The starting design was an 80-residue minibinder directed against a putative phytanoyl-dioxygenase from leotiomyceta, and it met the target through its first, second and fourth helices. All structures and binding effects described here were computed rather than measured.

Target sequence: MATETTTTTSTIPSPSSLRASLARDGFVHIPSLLSADQLSTLRSATAELTTAARAGAWPYIRTLPKQFPPWPSDPLHGIWGVQHLLHPANPSAGVFAASYFGDTVMGVCKSLLRAGDDELVMELYNLLVRPDAAFELRWHRDDVPADAAPADEVARLRAARGEPPVFAQWNLALFEDRSLVVVPGSHARARTEAERAAGPWEKEIEGMKVVVMQPGDCVFYDNNILHRGVYNVTNP

Starting binder sequence: MSRLERYLFLLDKGVLAAAYKFIARRMAELEDDDDEDEDDEEVREEAAEFLRERGLSDDDIEFLIMVAMREIEGVRRNRR

Structure prediction before any mutation:
Amino acid sequence: MATETTTTTSTIPSPSSLRASLARDGFVHIPSLLSADQLSTLRSATAELTTAARAGAWPYIRTLPKQFPPWPSDPLHGIWGVQHLLHPANPSAGVFAASYFGDTVMGVCKSLLRAGDDELVMELYNLLVRPDAAFELRWHRDDVPADAAPADEVARLRAARGEPPVFAQWNLALFEDRSLVVVPGSHARARTEAERAAGPWEKEIEGMKVVVMQPGDCVFYDNNILHRGVYNVTNP
Amino acid sequence: MSRLERYLFLLDKGVLAAAYKFIARRMAELEDDDDEDEDDEEVREEAAEFLRERGLSDDDIEFLIMVAMREIEGVRRNRR
Repeated sequence: MATETTTTTSTIPSPSSLRASLARDGFVHIPSLLSADQLSTLRSATAELTTAARAGAWPYIRTLPKQFPPWPSDPLHGIWGVQHLLHPANPSAGVFAASYFGDTVMGVCKSLLRAGDDELVMELYNLLVRPDAAFELRWHRDDVPADAAPADEVARLRAARGEPPVFAQWNLALFEDRSLVVVPGSHARARTEAERAAGPWEKEIEGMKVVVMQPGDCVFYDNNILHRGVYNVTNP
Repeated sequence: MSRLERYLFLLDKGVLAAAYKFIARRMAELEDDDDEDEDDEEVREEAAEFLRERGLSDDDIEFLIMVAMREIEGVRRNRR
């Protein structure tokens, strides 16, 4: 709990501190990255698009129970994601563009990757929403198959950690969020015996951490940290 | 010009919508091809010509194609 009278002011750690945290832990949690105005604007935009998606008016969705594409466009069984936030048909595309390309998040990305605008390649920008029923994703790394042999896993992890670092994946919390679970440090090492033996929906892995985020927080993480999503039934 | 300013400019002029439509159509027409990298490059070249005919600068074209292609490609390629 913050006890300072100025807790509404975000202080972004230095570039070297950010890179050290990412290298050591595989993730870095930045409290209050978004201003109150940014948060309010994004909440409004997400509410409009999510409503459209649940009504079948926005077909670019992630539907239950599928973790991976292809996803049907029919929201009948519930959704857990809304895709194509930057699509020009989105009435709020400009709001999402400000959140994606704006200096707030991009400043951190450039620090983590030691990169300028010309060196950054855009990836996906999606909204994760609370489903109507509990939904859990499998433990995984984004770029290493679950069945990789230990030596192959290590080789893939070393390749993914190029120079400079090549990954900047992030989540912005618009509400209190506990959905991201990681194993700190796992991005830079092969899985332990226990981790390889664990089922894909194992609830407890030694050293795991629930990344608890408050509205306006951001977490940046290595694509290859062991992680999963656990989603409660709540509104976004 | 910042990337945010460029995005908003291209959105306001309607060229972003035109590019998305063009690219999405061409990607769908090539869906059964097993060589996605070669297909992506073909779509990039066709989109660039489409946009050049509309008088866009090379910098605007490159940015616009990056935005449209990466969002569409990422979803389609991220199957597992």

In binder helix 1, Arg3, Leu4 and Tyr7 lay along a helical patch formed by target Ala93, Ala97, Ala98 and Phe101, with Arg3 and Tyr7 also hydrogen bonding to the target backbone. Binder Leu11, Leu16, Ala17 and Tyr20 gathered around Pro88 in a target loop. From helix 4, Phe63 met target Phe101, while Met66, Val67 and Arg70 rested against target Met122, and Glu71 bonded to the backbone of target Leu85 and Leu86. Each subsequent design was made by mutating the parent sequence, meaning the best binder up to that point.

## Design 1: Glu71Asp

Glu71Asp could be regarded as an upgrade to predicted binding. Shorter by a methylene group, this helix 4 side chain gave up its bonds to the backbone of target Leu85 and Leu86 and hydrogen bonded to target His84 instead. Binder Arg70 also gained a salt bridge with target Glu123, suggesting that the shorter acid let the helix settle more favorably. The mutation was carried forward.

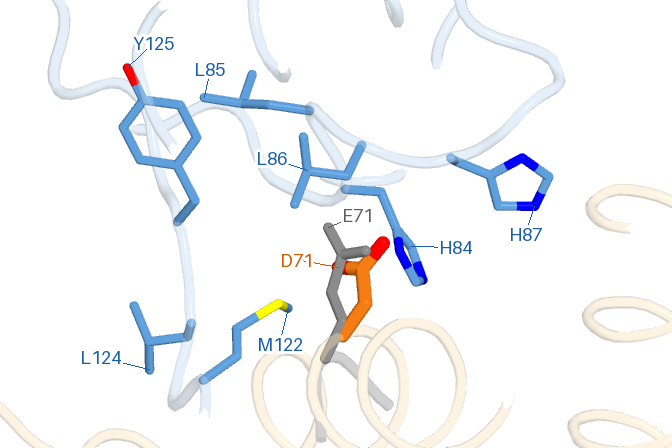
Glu71Asp beside target His84, Leu85 and Leu86, with the old side chain in gray, the new one in orange and target residues in blue. These views use one predicted model apiece and draw its polar contacts as dashes; a bond that most other predictions lack is treated as absent in the text.

## Design 2: Leu4Asp and Arg80Gly

Introduced into the parent sequence, Leu4Asp and Arg80Gly produced a large loss in predicted binding. Leu4 had covered target Ala97, Ala98 and Phe101, and the terminal Arg80 had hydrogen bonded to target Asn171 and Tyr221. The variant could not be placed reliably on the target and was discarded. Putting a charge against a nonpolar patch was a plausible cause, although the two mutations were not separated.

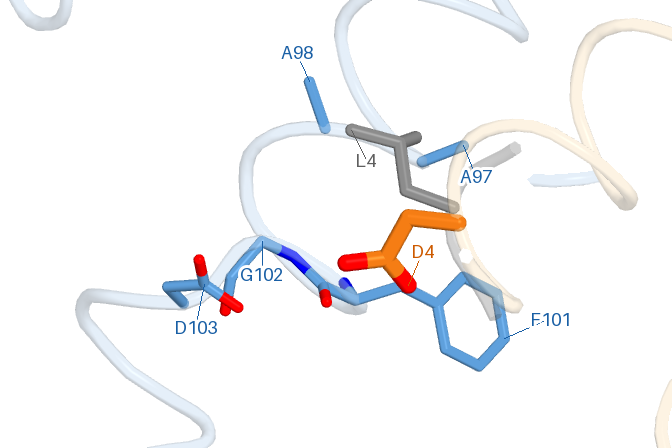
Leu4Asp near target Ala97, Ala98 and Phe101, with the variant superimposed on the earlier design's pose.

## Design 3: Phe63Tyr and Ile72Tyr

With Phe63Tyr and Ile72Tyr on binder helix 4, modelled binding fell far below that of the parent sequence. Tyr72 made fuller contact with target His84 than isoleucine had, but Tyr63 only grazed target Phe101, which also lost contact with binder Leu4. Looser packing around that aromatic ring may have outweighed the gain, and neither mutation was kept.

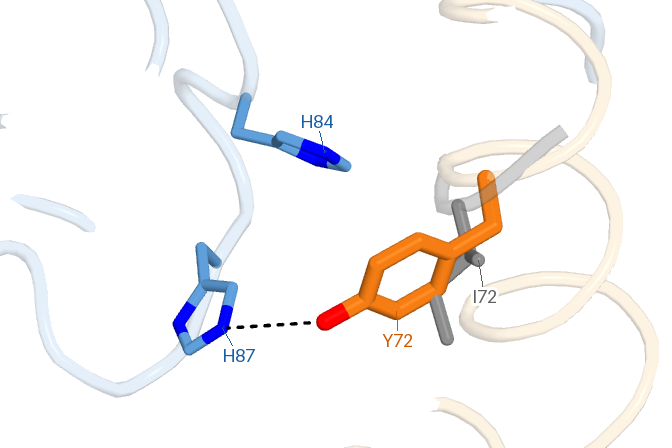
Ile72Tyr beside target His84 and His87.

## Design 4: Ala24Glu and Asn78Gln

Carrying Ala24Glu and Asn78Gln, the binder was predicted to attach more firmly. In helix 2, where alanine had lacked a consistent partner, Glu24 hydrogen bonded to target His87. Near the end of helix 4, residue 78 left target Phe68, stayed against Pro69, and gained a backbone hydrogen bond with Trp71 and a hydrogen bond to Gln83. The added reach of either side chain could have helped, and both entered the parent sequence.

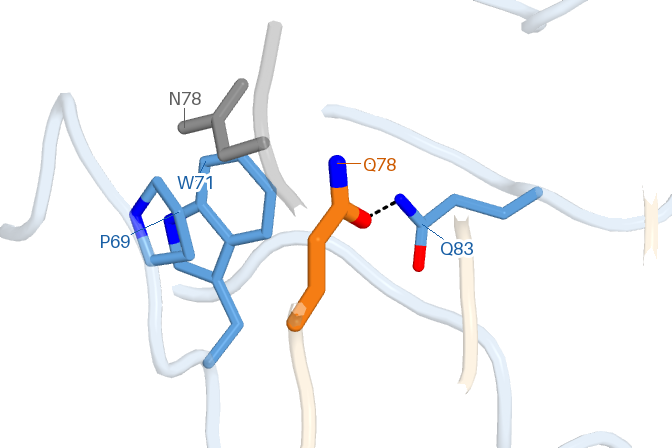
Asn78Gln with target Pro69, Trp71 and Gln83, the old binder superimposed on the new pose.

## Design 5: Tyr20Gln

Tyr20Gln amounted to a large downgrade in predicted binding. Glutamine still touched target His87 and Pro88, and binder Arg77 gained a salt bridge with target Glu123, but binder Leu8, Val67 and Val75 lost their respective contacts with target Gly94, Met122 and His84. The tyrosine, which was retained, may therefore have helped to seat the whole binder.

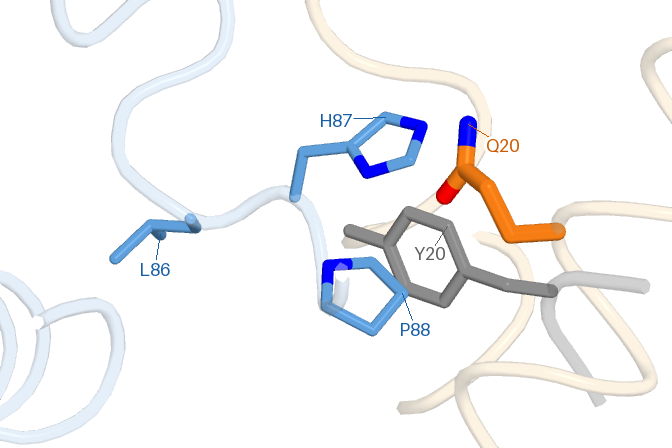
Tyr20Gln against target Leu86, His87 and Pro88.

## Design 6: Lys21Glu and Glu73Gln

Placed in the parent sequence, Lys21Glu and Glu73Gln produced essentially no net change in computed binding. These positions, in helices 2 and 4, made no lasting contact with the target before or after mutation, which probably explained their tolerance of altered charge. The pair was not adopted.

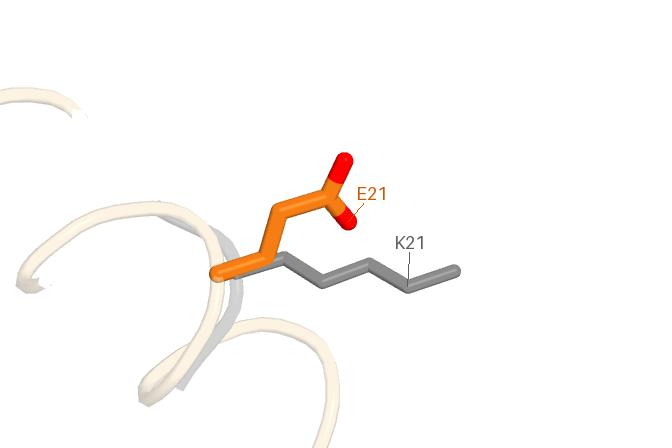
Lys21Glu, with no target residue near enough to be drawn.

## Design 7: Met66Tyr and Val75Leu

Met66Tyr and Val75Leu on helix 4 sent predicted binding sharply down relative to the parent sequence. Tyr66 stayed against target Val121 and Met122 and added a bond to the latter's backbone, while Leu75 kept target His84 but lost Gln83. Binder Arg3 also lost packing against target Asp117 and Leu120, as did binder Phe63 against target Phe101. Either larger side chain may have disturbed the fit, and both were dropped.

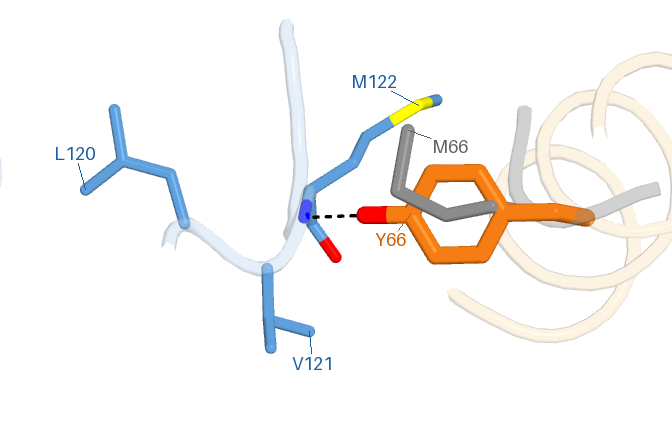
Met66Tyr beside target Leu120, Val121 and Met122.

## Design 8: Gln78Tyr and Arg80Tyr

Bearing Gln78Tyr and Arg80Tyr, the binder was expected to attach about as firmly as before. Tyr78 traded the glutamine's contacts with target Pro69, Trp71 and Gln83 for Phe68, and binder residue 80 remained peripheral. The binder shifted position, and its Arg79 formed a salt bridge with target Asp143. Gains and losses apparently balanced, and the parent sequence stood.

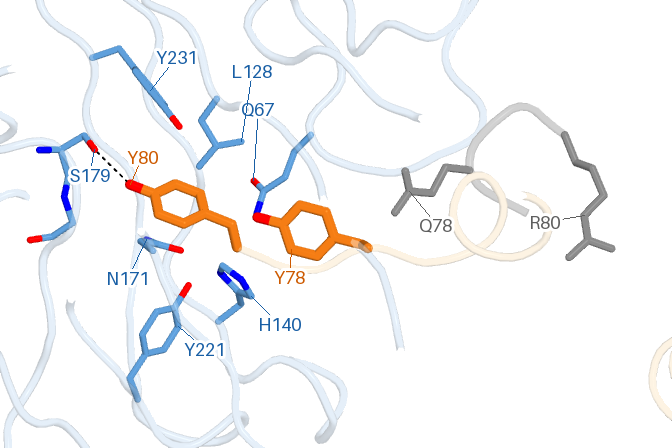
Gln78Tyr and Arg80Tyr with target residues including Gln67, Leu128 and His140, the old binder superimposed on the new pose.

## Design 9: Met27Phe and Arg79Gln

Met27Phe and Arg79Gln together represented an upgrade to modelled binding. Whereas Arg79 had bonded to the backbone of target Pro59, Gln79 bonded to target Lys66, Gln83 and the Ile61 backbone. Binder Gln78 moved from target Pro69 and Trp71 to Arg62, Leu124 and Asn126. An amide both donates and accepts hydrogen bonds, which probably suited this polar site. Residue 27 in helix 2 had no consistent target partner in either form, though an indirect contribution could not be excluded. Both mutations were carried forward.

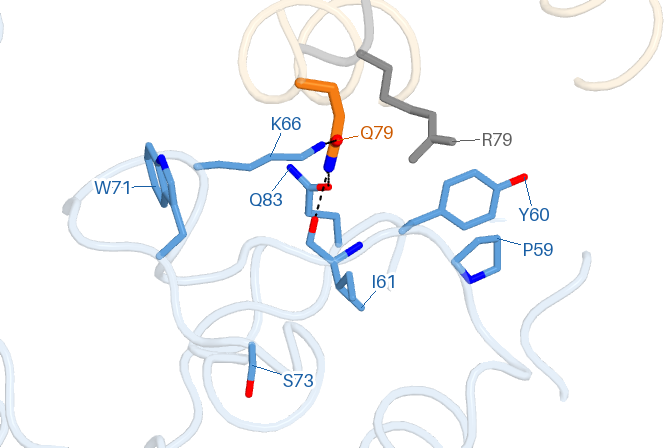
Arg79Gln among target Pro59, Ile61, Lys66 and Gln83.

## Design 10: Arg70Tyr

Introduced into the new parent sequence, Arg70Tyr produced a loss in predicted binding. Tyrosine preserved the packing against target Val121 and Met122, but neither the bond to the Met122 backbone nor the salt bridge with Glu123. Binder Gln79 also lost its bond to target Lys66. Arginine thus seemed to contribute through charge and hydrogen bonding as well as bulk, and it was kept.

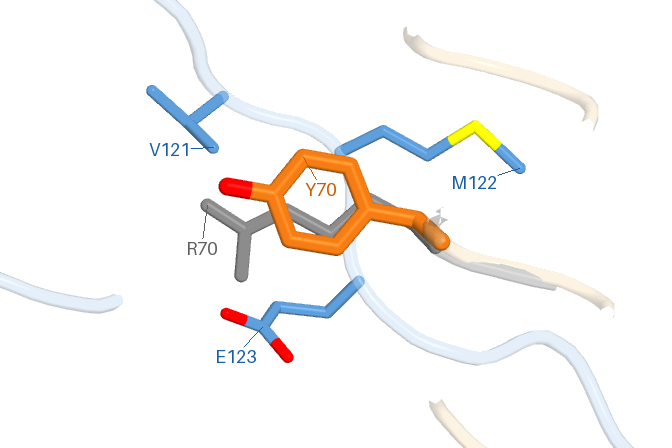
Arg70Tyr beside target Val121, Met122 and Glu123.

## Design 11: Asp71Glu

With the reversion Asp71Glu on the binder, computed binding was down against the parent sequence. Glutamate kept the hydrogen bond to target His84 and added bonds to the backbone of Leu85, Leu86 and His87. However, binder Tyr7, Gln78 and Gln79 lost their respective contacts with target Phe101, Arg62 and Lys66. Aspartate was retained, its advantage apparently lying in the overall fit more than in the bond to target His84.

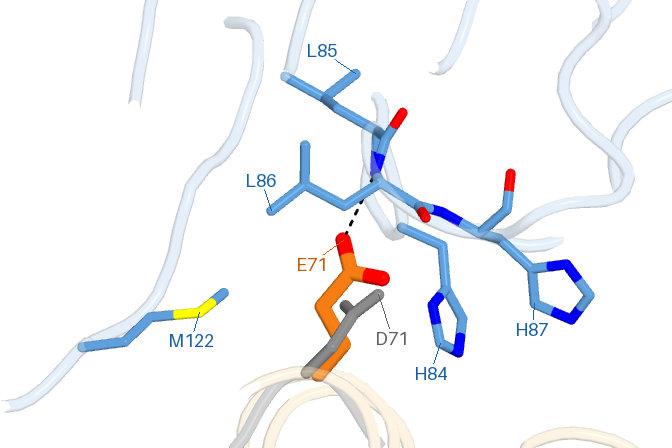
Asp71Glu against the target loop from His84 to His87.

## Design 12: Gly74Lys and Gln78Lys

Carrying Gly74Lys and Gln78Lys in helix 4, the binder was predicted to attach far less firmly. Where glycine had only brushed target Leu124, Lys74 lay against it and paired with target Glu123, but binder Arg70 lost its own bridge to that residue, suggesting competition. Lys78 touched target Pro69 and lacked the glutamine's bonds to Gln83 and Asn126. Either change could have been costly, and both were rejected.

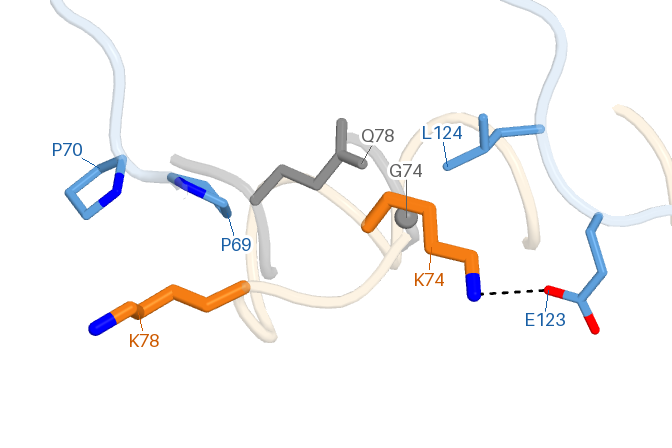
Gly74Lys and Gln78Lys with target Pro69, Pro70, Glu123 and Leu124, the old binder superimposed on the new pose.

## Design 13: Leu16Phe and Val75Ser

Leu16Phe and Val75Ser constituted a large downgrade to expected binding. In helix 2, Phe16 met target Pro88 as leucine had. Ser75 replaced valine's packing against target Gln83 and His84 with a hydrogen bond to the histidine, and binder Gln78 parted from target Arg62, Gln83 and Leu124. Valine may have braced the end of helix 4, although the phenylalanine could also have contributed to the loss. Neither mutation was kept.

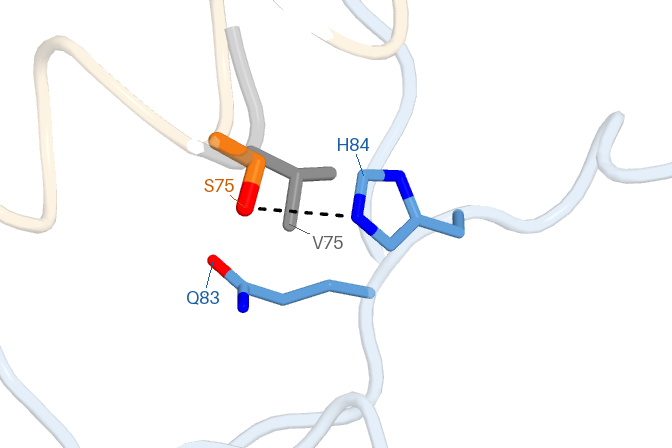
Val75Ser beside target Gln83 and His84.

## Design 14: Tyr20Phe

Made in the parent sequence, Tyr20Phe produced a large loss in modelled binding. The ring still lay against target His87 and Pro88, but binder Tyr7 and Val67 came away from target Phe101, and binder Arg3 lost packing against target Asp117. The local contacts did not explain why the hydroxyl mattered, since it had shown no hydrogen bond to the target. Tyrosine again stayed.

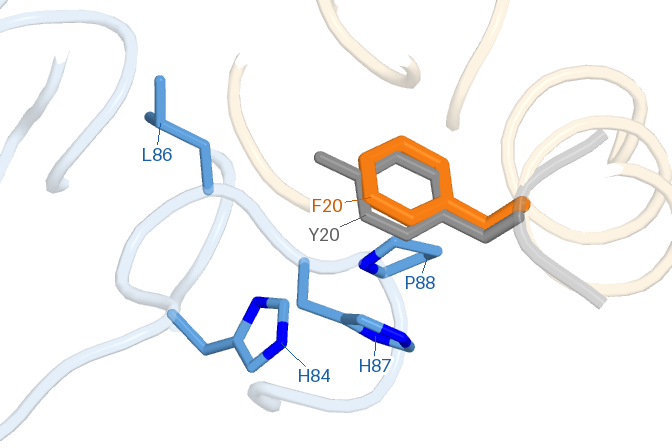
Tyr20Phe near target His84, Leu86, His87 and Pro88.

## Design 15: Gln79Met

Gln79Met on the binder brought predicted binding down from that of the parent sequence. Methionine rested on target Phe68 and gave up the hydrogen bonds to Ile61, Lys66 and Gln83, while binder Gln78 lost target Arg62 and Asn126. A nonpolar side chain of similar length seemed unable to stand in for the amide, and the mutation was discarded.

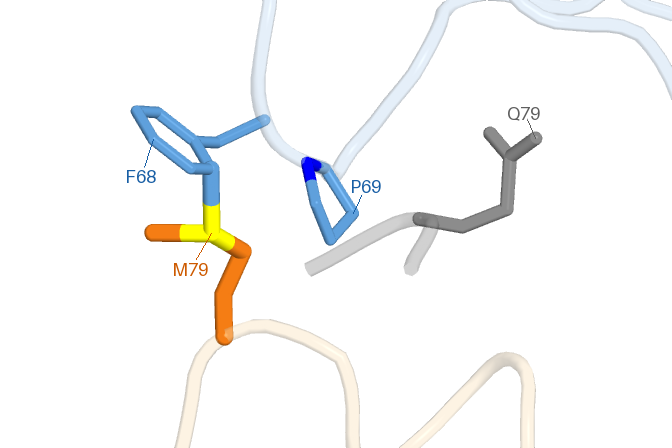
Gln79Met with target Phe68 and Pro69, the old binder superimposed on the new pose.

## The final design and the target's preferences

Design 9 was the best overall, combining Ala24Glu, Met27Phe, Glu71Asp, Asn78Gln and Arg79Gln. Its predicted binding was far better than that of the starting design, and its interface was modelled with confidence.

Final binder sequence: MSRLERYLFLLDKGVLAAAYKFIERRFAELEDDDDEDEDDEEVREEAAEFLRERGLSDDDIEFLIMVAMRDIEGVRRQQR

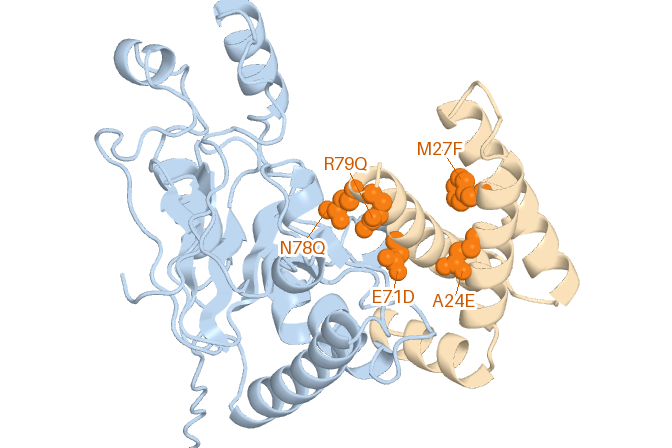
The final complex, with the target in pale blue, the binder in pale orange and side chains that differ from the start as orange spheres.

The predictions favored nonpolar cover of target Phe101 and Met122, supplied by binder Leu4, Tyr7, Phe63, Met66 and Val67, with Arg3 bonded to the target backbone nearby. Around target His87 and Pro88, the best binder held Leu11, Leu16, Ala17, Tyr20 and Glu24, and tyrosine was strongly preferred to both glutamine and phenylalanine at position 20. Along helix 4, single mutations supported arginine at 70 facing target Glu123, the shorter acid at 71 beside target His84, and an amide at 79 near target Lys66 and Gln83. Support for the binder's compact Val75 and polar Gln78 came only from paired mutations.

Also on paired evidence, the predictions disfavored designs with a charge at binder position 4, tyrosine at 63 or 66, or lysines at 74 and 78. New hydrogen bonds and salt bridges appeared in several designs predicted to bind less well, so an added contact was worth judging alongside what the rest of the interface gave up.